# Shaping a minibinder against a DUF1934 protein

A tyrosine on a loop marked one edge of our site, beside a stretch of β-strands carrying both hydrophobic and charged side chains. The target was a DUF1934 domain-containing protein from Limosilactobacillus equigenerosi, and the binder was a 91-residue miniprotein. Every structure and binding effect here was a model prediction, and experiments might tell a different story.

The target sequence: MVETRAVRVKLATKLHVGDEHDQYSFEEPGQLAQLQNGRWYLRYTEHQNGVASPVQFRFDDEQIVLTRGKNPQTTLIFDAHQPATVQYPTAYGKLNLEVKTTTYAPLIDWTHAIGKVNLAYELHHQGHRLGKYQLTLQFQA

The starting binder: MRILRAFIEQAQKVQDERFREKGLDEYRAFVDFEVDDDDNLTVHVYLKYDDDEPEEIASFTVENIGNPHAAEEVQFRILAAFDNVLEELLQ

The predicted pose of the binder on its target:
């Protein structure tokens, strides 16, 4: 059975680069759907200063895939077991980044469309850590 | 801007190390940036050879820099520019 449910979405990210830290958050309406491929998707639009950015989370068995924006679009892959390589398009070709997930803690009740997902990860480039991130995603119908 | 400055410091150290490892000690690639009154951030990429004056070899502008996605775009474009400079020097 394929259903689309309206949900309220909260996303909070904390980040550390060098000795500096920052955080940001969004709260938006969104849609939770299971598509014909059997995978669950959470879609919403983030708004800041009048700028809208589409956001999608795809929930696989042992991966969560986050896609944000358009032109450019960025993708992060959170794999429960191993680092994942993602590519960011640039004028010079594709930049390769590695996402090393250090906490992978989805707690989701698909039947009731409620979830809390805690992800901690590091971004790496050419073997060097760029930063550390903690992402908390919450949604509920 | 604190995160961007910290990121640039880290990226610069890595780029300097990569130049040294490849025997390009006489070169230095580095970046500078400014933000205008409309929150547009412009990055200038420089290449310096020995004691010569630095030459601007690329620039780009990202709008709405207060947005965390725009700030991330700046970081990734700086990394890509550094990778490209090294790749061109090694050809």
């Amino acid at each position: 059975m394929v259903e689309t449910r309206a949900v309220r979405v909260k996303l909070a990210t904390k980040l550390h680069v060098g000795d500096e830290h920052d955080q940001y958050s969004f709260e938006e309406p969104g849609q939770l759907a299971q598509l014909q491929n059997g995978r669950w998707y959470l879609r919403y639009t983030e708004h800041q200063n009048g700028v809208a950015s589409p956001v999608q989370f795809r929930f696989d068995d042992e991966q969560i895939v986050l896609t944000r924006g358009k032109n450019p679009q960025t993708t992060l892959i959170f794999d429960a077991h191993q680092p994942a390589t993602v590519q960011y398009p640039t004028a010079y070709g594709k930049l390769n980044l590695e996402v090393k997930t250090t906490t992978y803690a989805p707690l989701i009740d698909w039947t009731h469309a409620i979830g809390k997902v805690n992800l901690a990860y590091e971004l790496h480039h050419q073997g060097h850590r760029l930063g550390k991130y903690q992402l908390t995603l919450q949604f509920q119908a | 801007m604190r995160i961007l400055r910290a990121f640039i410091e880290q990226a610069q150290k890595v780029q300097d190390e990569r130049f040294r490892e490849k025997g390009l000690d006489e070169y230095r690639a580095f970046v500078d940036f400014e933000v205008d009154d409309d929150d547009n951030l412009t990055v200038h990429v420089y290449l310096k050879y020995d004691d010569d004056e630095p030459e601007e070899i690329a620039s780009f502008t990202v709008e709405n820099i207060g947005n965390p996605h725009a700030a991330e775009e700046v970081q990734f474009r700086i990394l890509a520019a550094f990778d490209n400079v090294l790749e061109e020097l090694l050809q």

That tyrosine was the target's Y92. The binder's helix 2 ran from the target's Y24 and F26, across L95 and L97, to Y92, while helix 1 lay along V17, E20 and H128. Each mutant was built on the best design so far, the baseline, and compared with it.

## Along the two helices

Introducing A6->D/V14->Y/A80->S into the binder greatly decreased its predicted affinity. Y14 gained hydrogen bonds to the target's H125, and S80 gained one to its T90. But where a small alanine had rested against the target's V17 and E20, D6 put a negative charge beside that glutamate. Repulsion plausibly outweighed the new bonds.

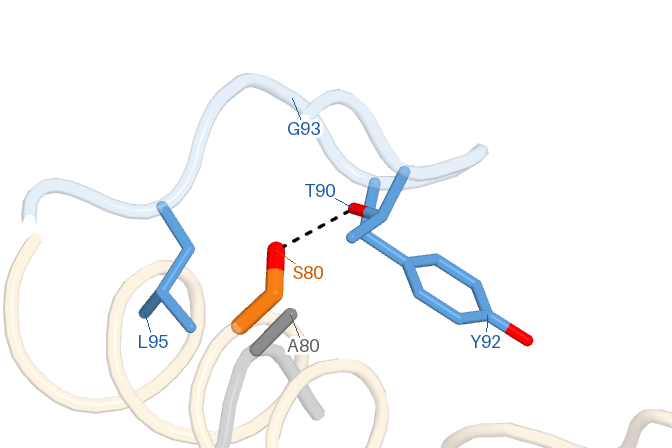
A80->S beside the target's T90, Y92 and L95, with the old side chain gray, the new one orange and target residues blue. Dashes in these pictures mark polar contacts in a single prediction; the text follows the consensus of the predictions, so the two can differ.

After H69->R/A80->D/A81->Y, the computed affinity was about the same. R69 turned a hydrogen bond with the target's E46 into a salt bridge and bonded to its Y24, but sat near its positive R68, perhaps cancelling the benefit. D80 hydrogen-bonded to the target's T90, and Y81 leaned on its Y92. The baseline stood.

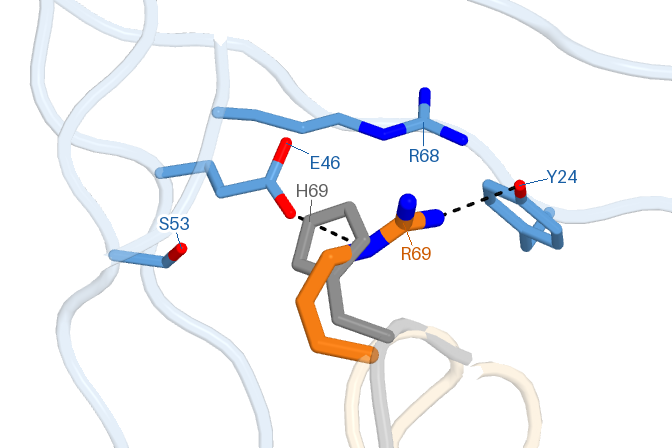
H69->R among the target's Y24, E46, S53 and R68.

## The strand edge around E20

According to the prediction, the I3->H/R18->Q/N64->L mutant bound far worse than the baseline. Isoleucine had nestled among the target's L15, V17, E20, H21 and D22. Histidine kept only D22, and the binder's R2 lost its salt bridge to E20, suggesting that a hydrophobic anchor had gone. Q18 traded the target's Q126 for a bond to H128, and L64 made no lasting contact.

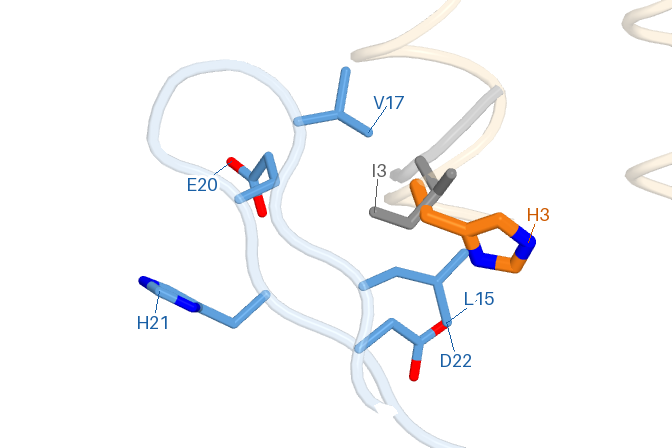
I3->H near the target's L15, V17, E20 and D22.

Introducing I3->M/E21->D/H69->P lowered the modelled affinity. Methionine preserved the isoleucine's contacts, and the binder's position 21 stayed off the target. Proline, however, gave up the hydrogen bond to the target's E46 and can distort a helix, making it the likeliest culprit.

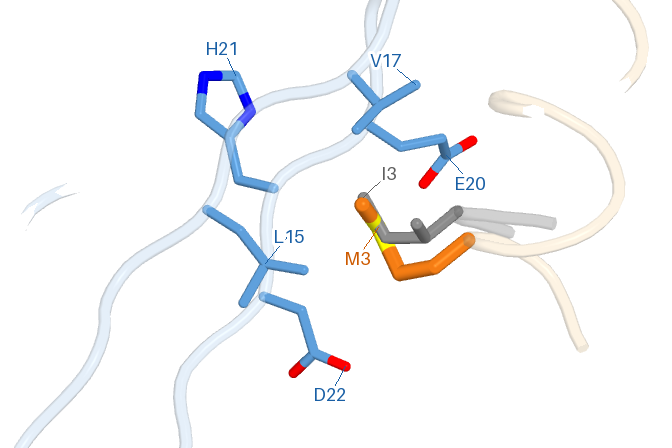
I3->M with the target's L15, V17, E20, H21 and D22.

After I3->M/Q10->R/P68->I, the predicted affinity was higher. M3 again filled the isoleucine's place. Glutamine had bonded to the backbone of the target's G18, whereas R10 reached the backbone of R129 and lay against L130. I68 kept proline's contacts with the target's Y24 and F26 and added Q48, including a backbone hydrogen bond. No single mutation could claim the gain, and all three entered the baseline.

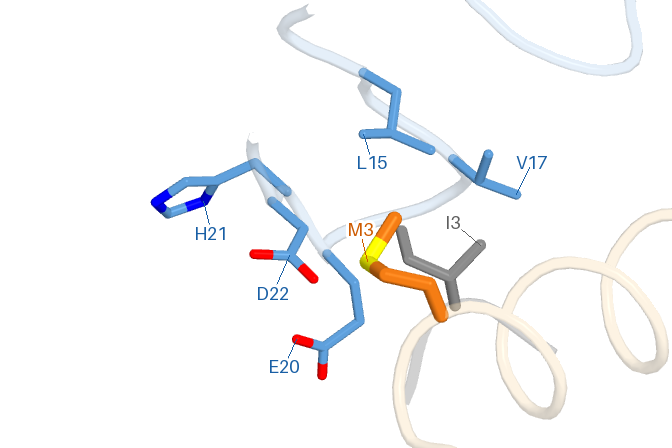
I3->M against the target's L15, V17 and D22.

## The central patch and its rim

The E17->N/E73->V/F76->I mutant was predicted to bind much like the baseline, which we kept. N17 lost the hydrogen bond to the target's H128, while V73 still touched its P72. The smaller I76 let go of the target's T74 and L97 but held Y88 and L95, so an aromatic ring seemed dispensable there.

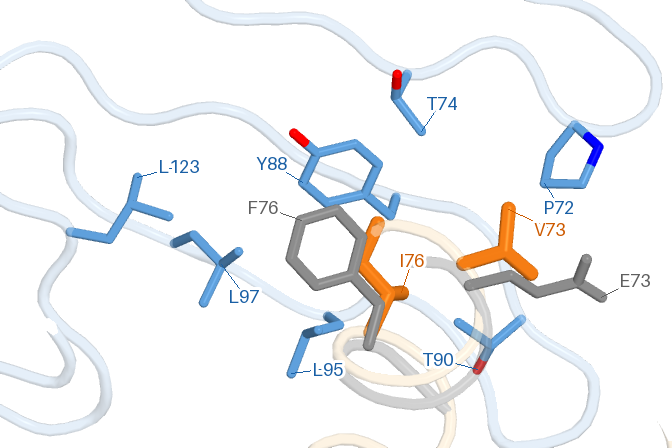
F76->I and E73->V near the target's P72, Y88, L95 and L97.

Introducing R10->W/V14->N/N84->Y left the computed affinity essentially unchanged, and the baseline with it. W10 retained arginine's bond to the target's R129 backbone and spread over H128. N14 added a hydrogen bond to that histidine, and Y84, like asparagine, met the target's Y92. Lost contacts, including binder E17 with H128, may have offset these additions.

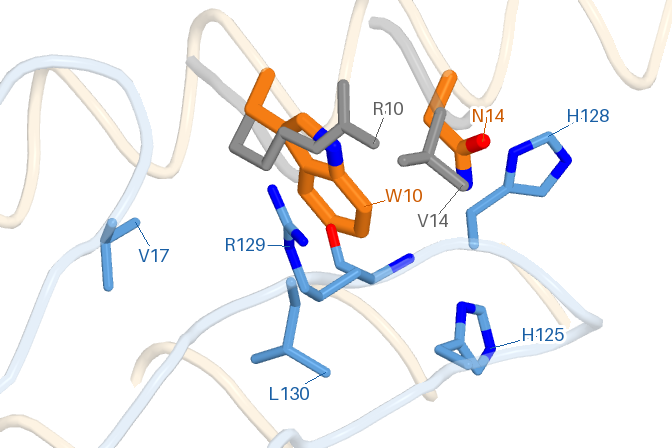
R10->W and V14->N beside the target's H128, R129 and L130.

After R10->H/E73->P/D83->A, the predicted affinity was far lower. H10 kept arginine's contacts, and P73 still touched the target's P72. But A83 abandoned aspartate's hydrogen bond to the target's H125, and the proline fell within helix 2. The lost bond, a strained helix or both could have been responsible.

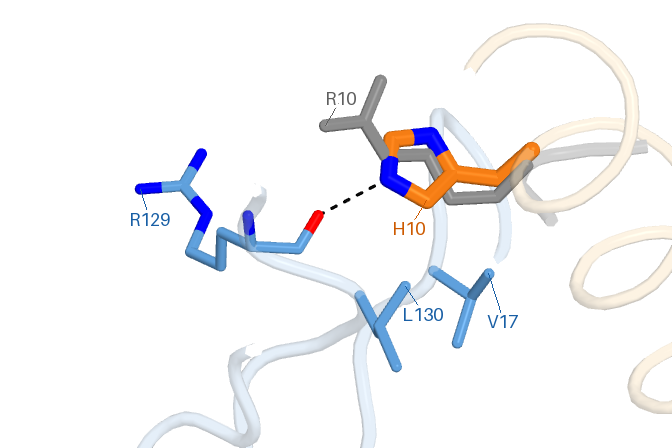
R10->H near the target's V17, R129 and L130.

According to the prediction, R10->Q/H69->F/N84->D bound about as well as the baseline and did not replace it. Q10 kept the target's L130 but lost the R129 backbone bond, while D84 gained one to A91. F69 left the target's E46 for L15 in a shifted pose. Losing the E46 bond was evidently not always costly.

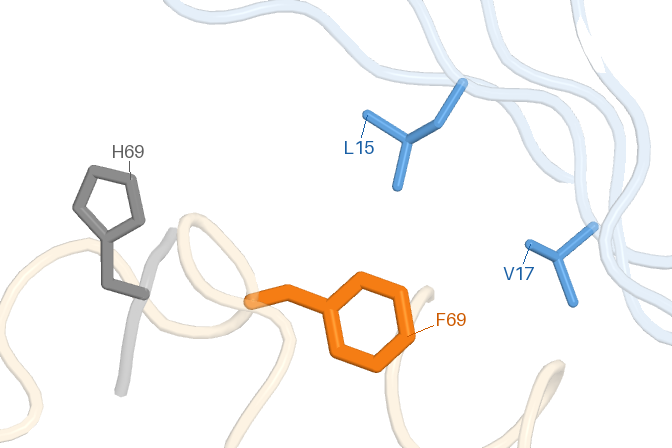
H69->F by the target's L15 and V17, with the old binder laid onto the new pose.

Introducing E72->D/E73->K/L79->F decreased the modelled affinity. The shorter D72 no longer reached glutamate's hydrogen-bond partner, the target's T74, and K73 only grazed the surface. F79 met the same target residues as leucine, L95, H125 and L130, but its bulk may have crowded the binder's F7, which moved off L130.

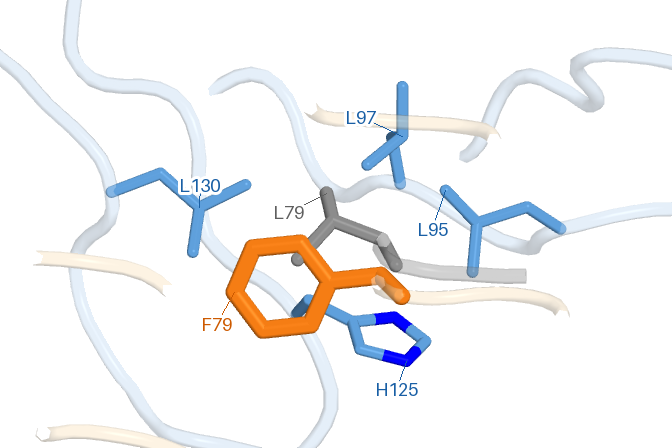
L79->F among the target's L95, L97, H125 and L130.

After F7->W/I68->Q/D83->H, the expected affinity was lower. W7 added the target's V17 to its contact with L130. Q68 stayed by the target's Y24 and F26 but lost Q48, and H83 left H125 for the loop around Y92. Either departure might have mattered, and this was another loss with the binder's D83 replaced.

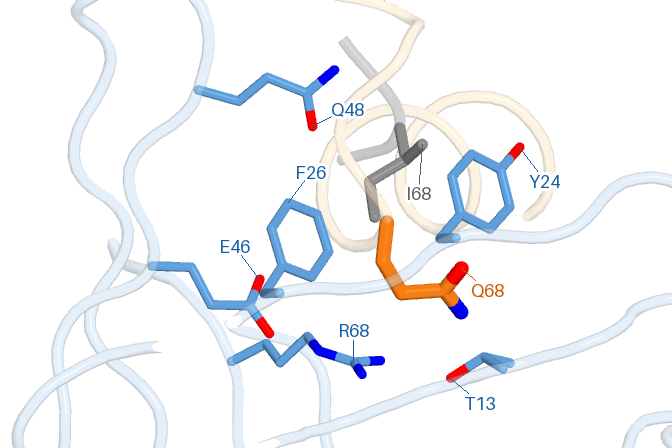
I68->Q near the target's Y24, F26, Q48 and R68.

## The L15 and V17 patch

The M3->Q/R18->H/H69->T mutant was predicted to bind far worse than the baseline. Q3 kept the target's L15 and bonded to Y24, but lost V17 and E20 through D22, and the binder's R2 lost its salt bridges. H18 added contact with the target's H125, while T69 exchanged E46 for S53. Again, a polar residue at binder position 3 seemed to loosen helix 1.

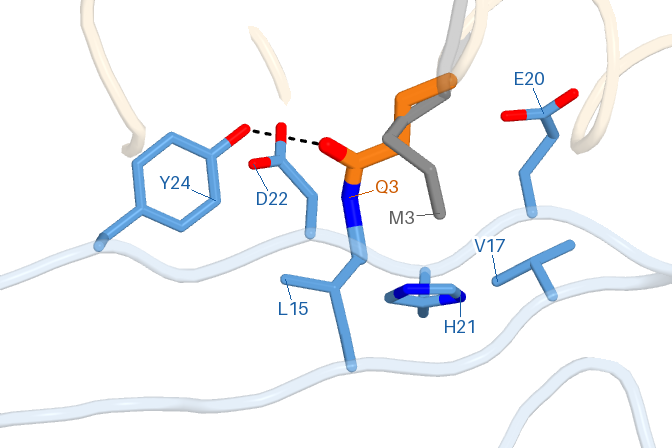
M3->Q with the target's L15, V17, D22 and Y24.

Introducing M3->R/E17->R/L86->A sharply decreased the predicted affinity. R17 kept glutamate's bond to the target's H128, and the binder's position 86 remained outside the interface. R3 formed a salt bridge with the target's D22 but lost V17, and the binder's R2 again lost its bridges. Complementary charge apparently could not replace hydrophobic packing.

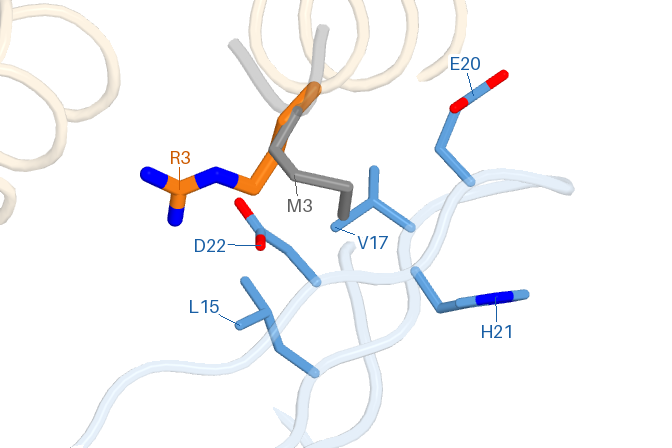
M3->R beside the target's L15, V17, E20 and D22.

## The flanking loops and edges

After R18->V/E21->D/R77->E, the computed affinity was higher. V18 maintained arginine's contact with the target's Q126, and D21 hydrogen-bonded to H128, which glutamate had only brushed. Where arginine had found no steady partner, E77 met the target's T90 and bonded to the A91 backbone. These attachments plausibly helped together, although D21 had made no contact in the earlier mutant. All three mutations joined the baseline.

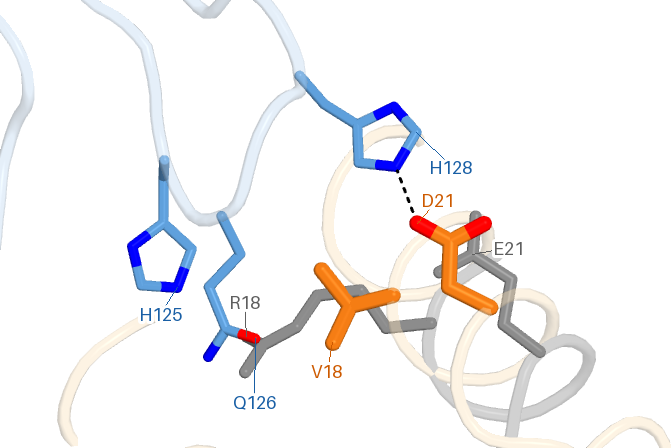
R18->V and E21->D near the target's H125, Q126 and H128.

According to the prediction, F60->Y/N67->S/A81->V bound no differently from this new baseline and was set aside. Each replacement kept its predecessor's partner: the target's Y92 for Y60 and V81, and its Q48 for S67. These positions appeared to tolerate modest changes.

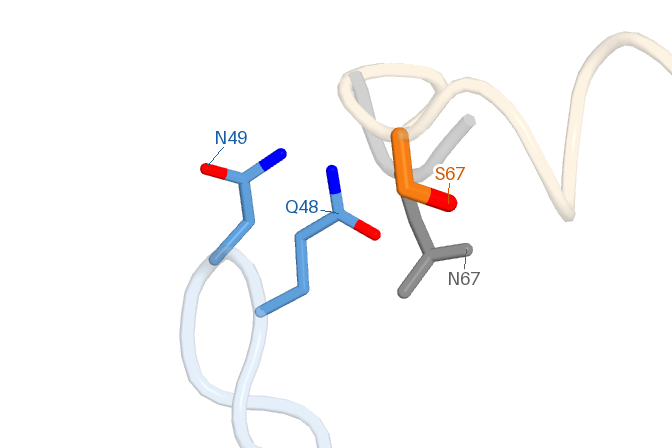
N67->S next to the target's Q48 and N49.

Introducing R2->A/G66->F/Q75->V left the modelled affinity about the same. The binder's positions 66 and 75 only skimmed the target, before and after. A2 surrendered the salt bridge to the target's E20 and the bond to its H21 backbone. That suggested R2's lost bonds in the position 3 mutants had been more symptom than cause.

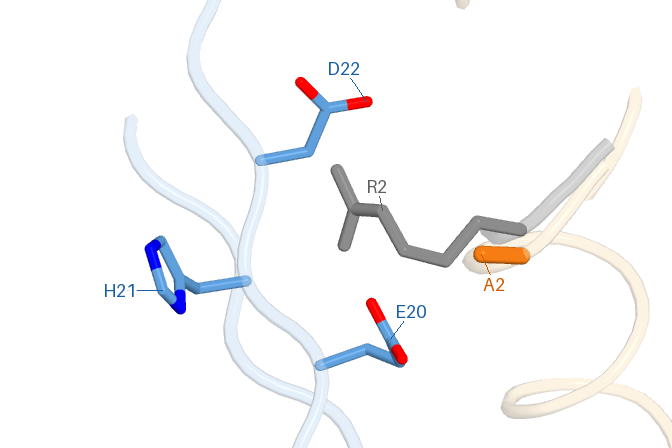
R2->A beside the target's E20, H21 and D22.

## The whole interface

The best design carried I3->M/Q10->R/R18->V/E21->D/P68->I/R77->E. It was predicted to bind far better than the start, with a confidently modelled interface.

Its sequence: MRMLRAFIERAQKVQDEVFRDKGLDEYRAFVDFEVDDDDNLTVHVYLKYDDDEPEEIASFTVENIGNIHAAEEVQFEILAAFDNVLEELLQ

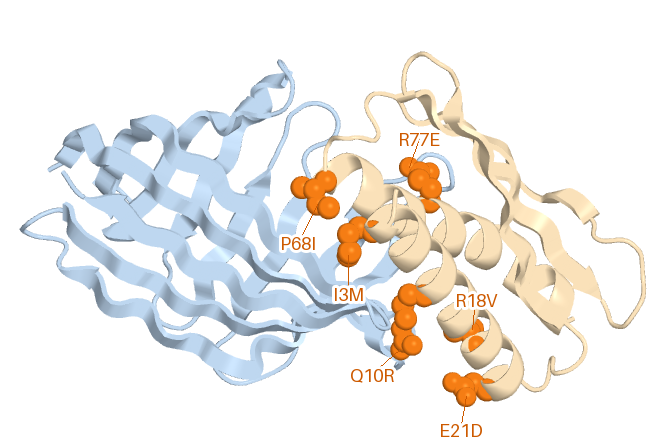
The final complex, with the target pale blue, the binder pale orange and side chains that differ from the start as orange spheres.

So what did this target want? Since mutations always came in groups, the lessons were inferences. Most consistently, the predictions favored methionine or isoleucine at binder position 3, against the target's L15 and V17, with a small neutral residue at position 6. They favored hydrophobic side chains at 76 and 79 over the target's L95, and were best with isoleucine at 68 beside its Y24. Around that core, they favored acidic hydrogen-bonding residues: binder D21 toward the target's H128, E77 toward its A91 backbone, and D83 toward its H125 or Q126. Binder positions 2, 10, 81 and 84 accepted some variety.

The predictions argued against polar or charged residues at binder position 3, an acid at 6 facing the target's E20, prolines at 69 or 73 in helix 2, and possibly extra bulk at 79.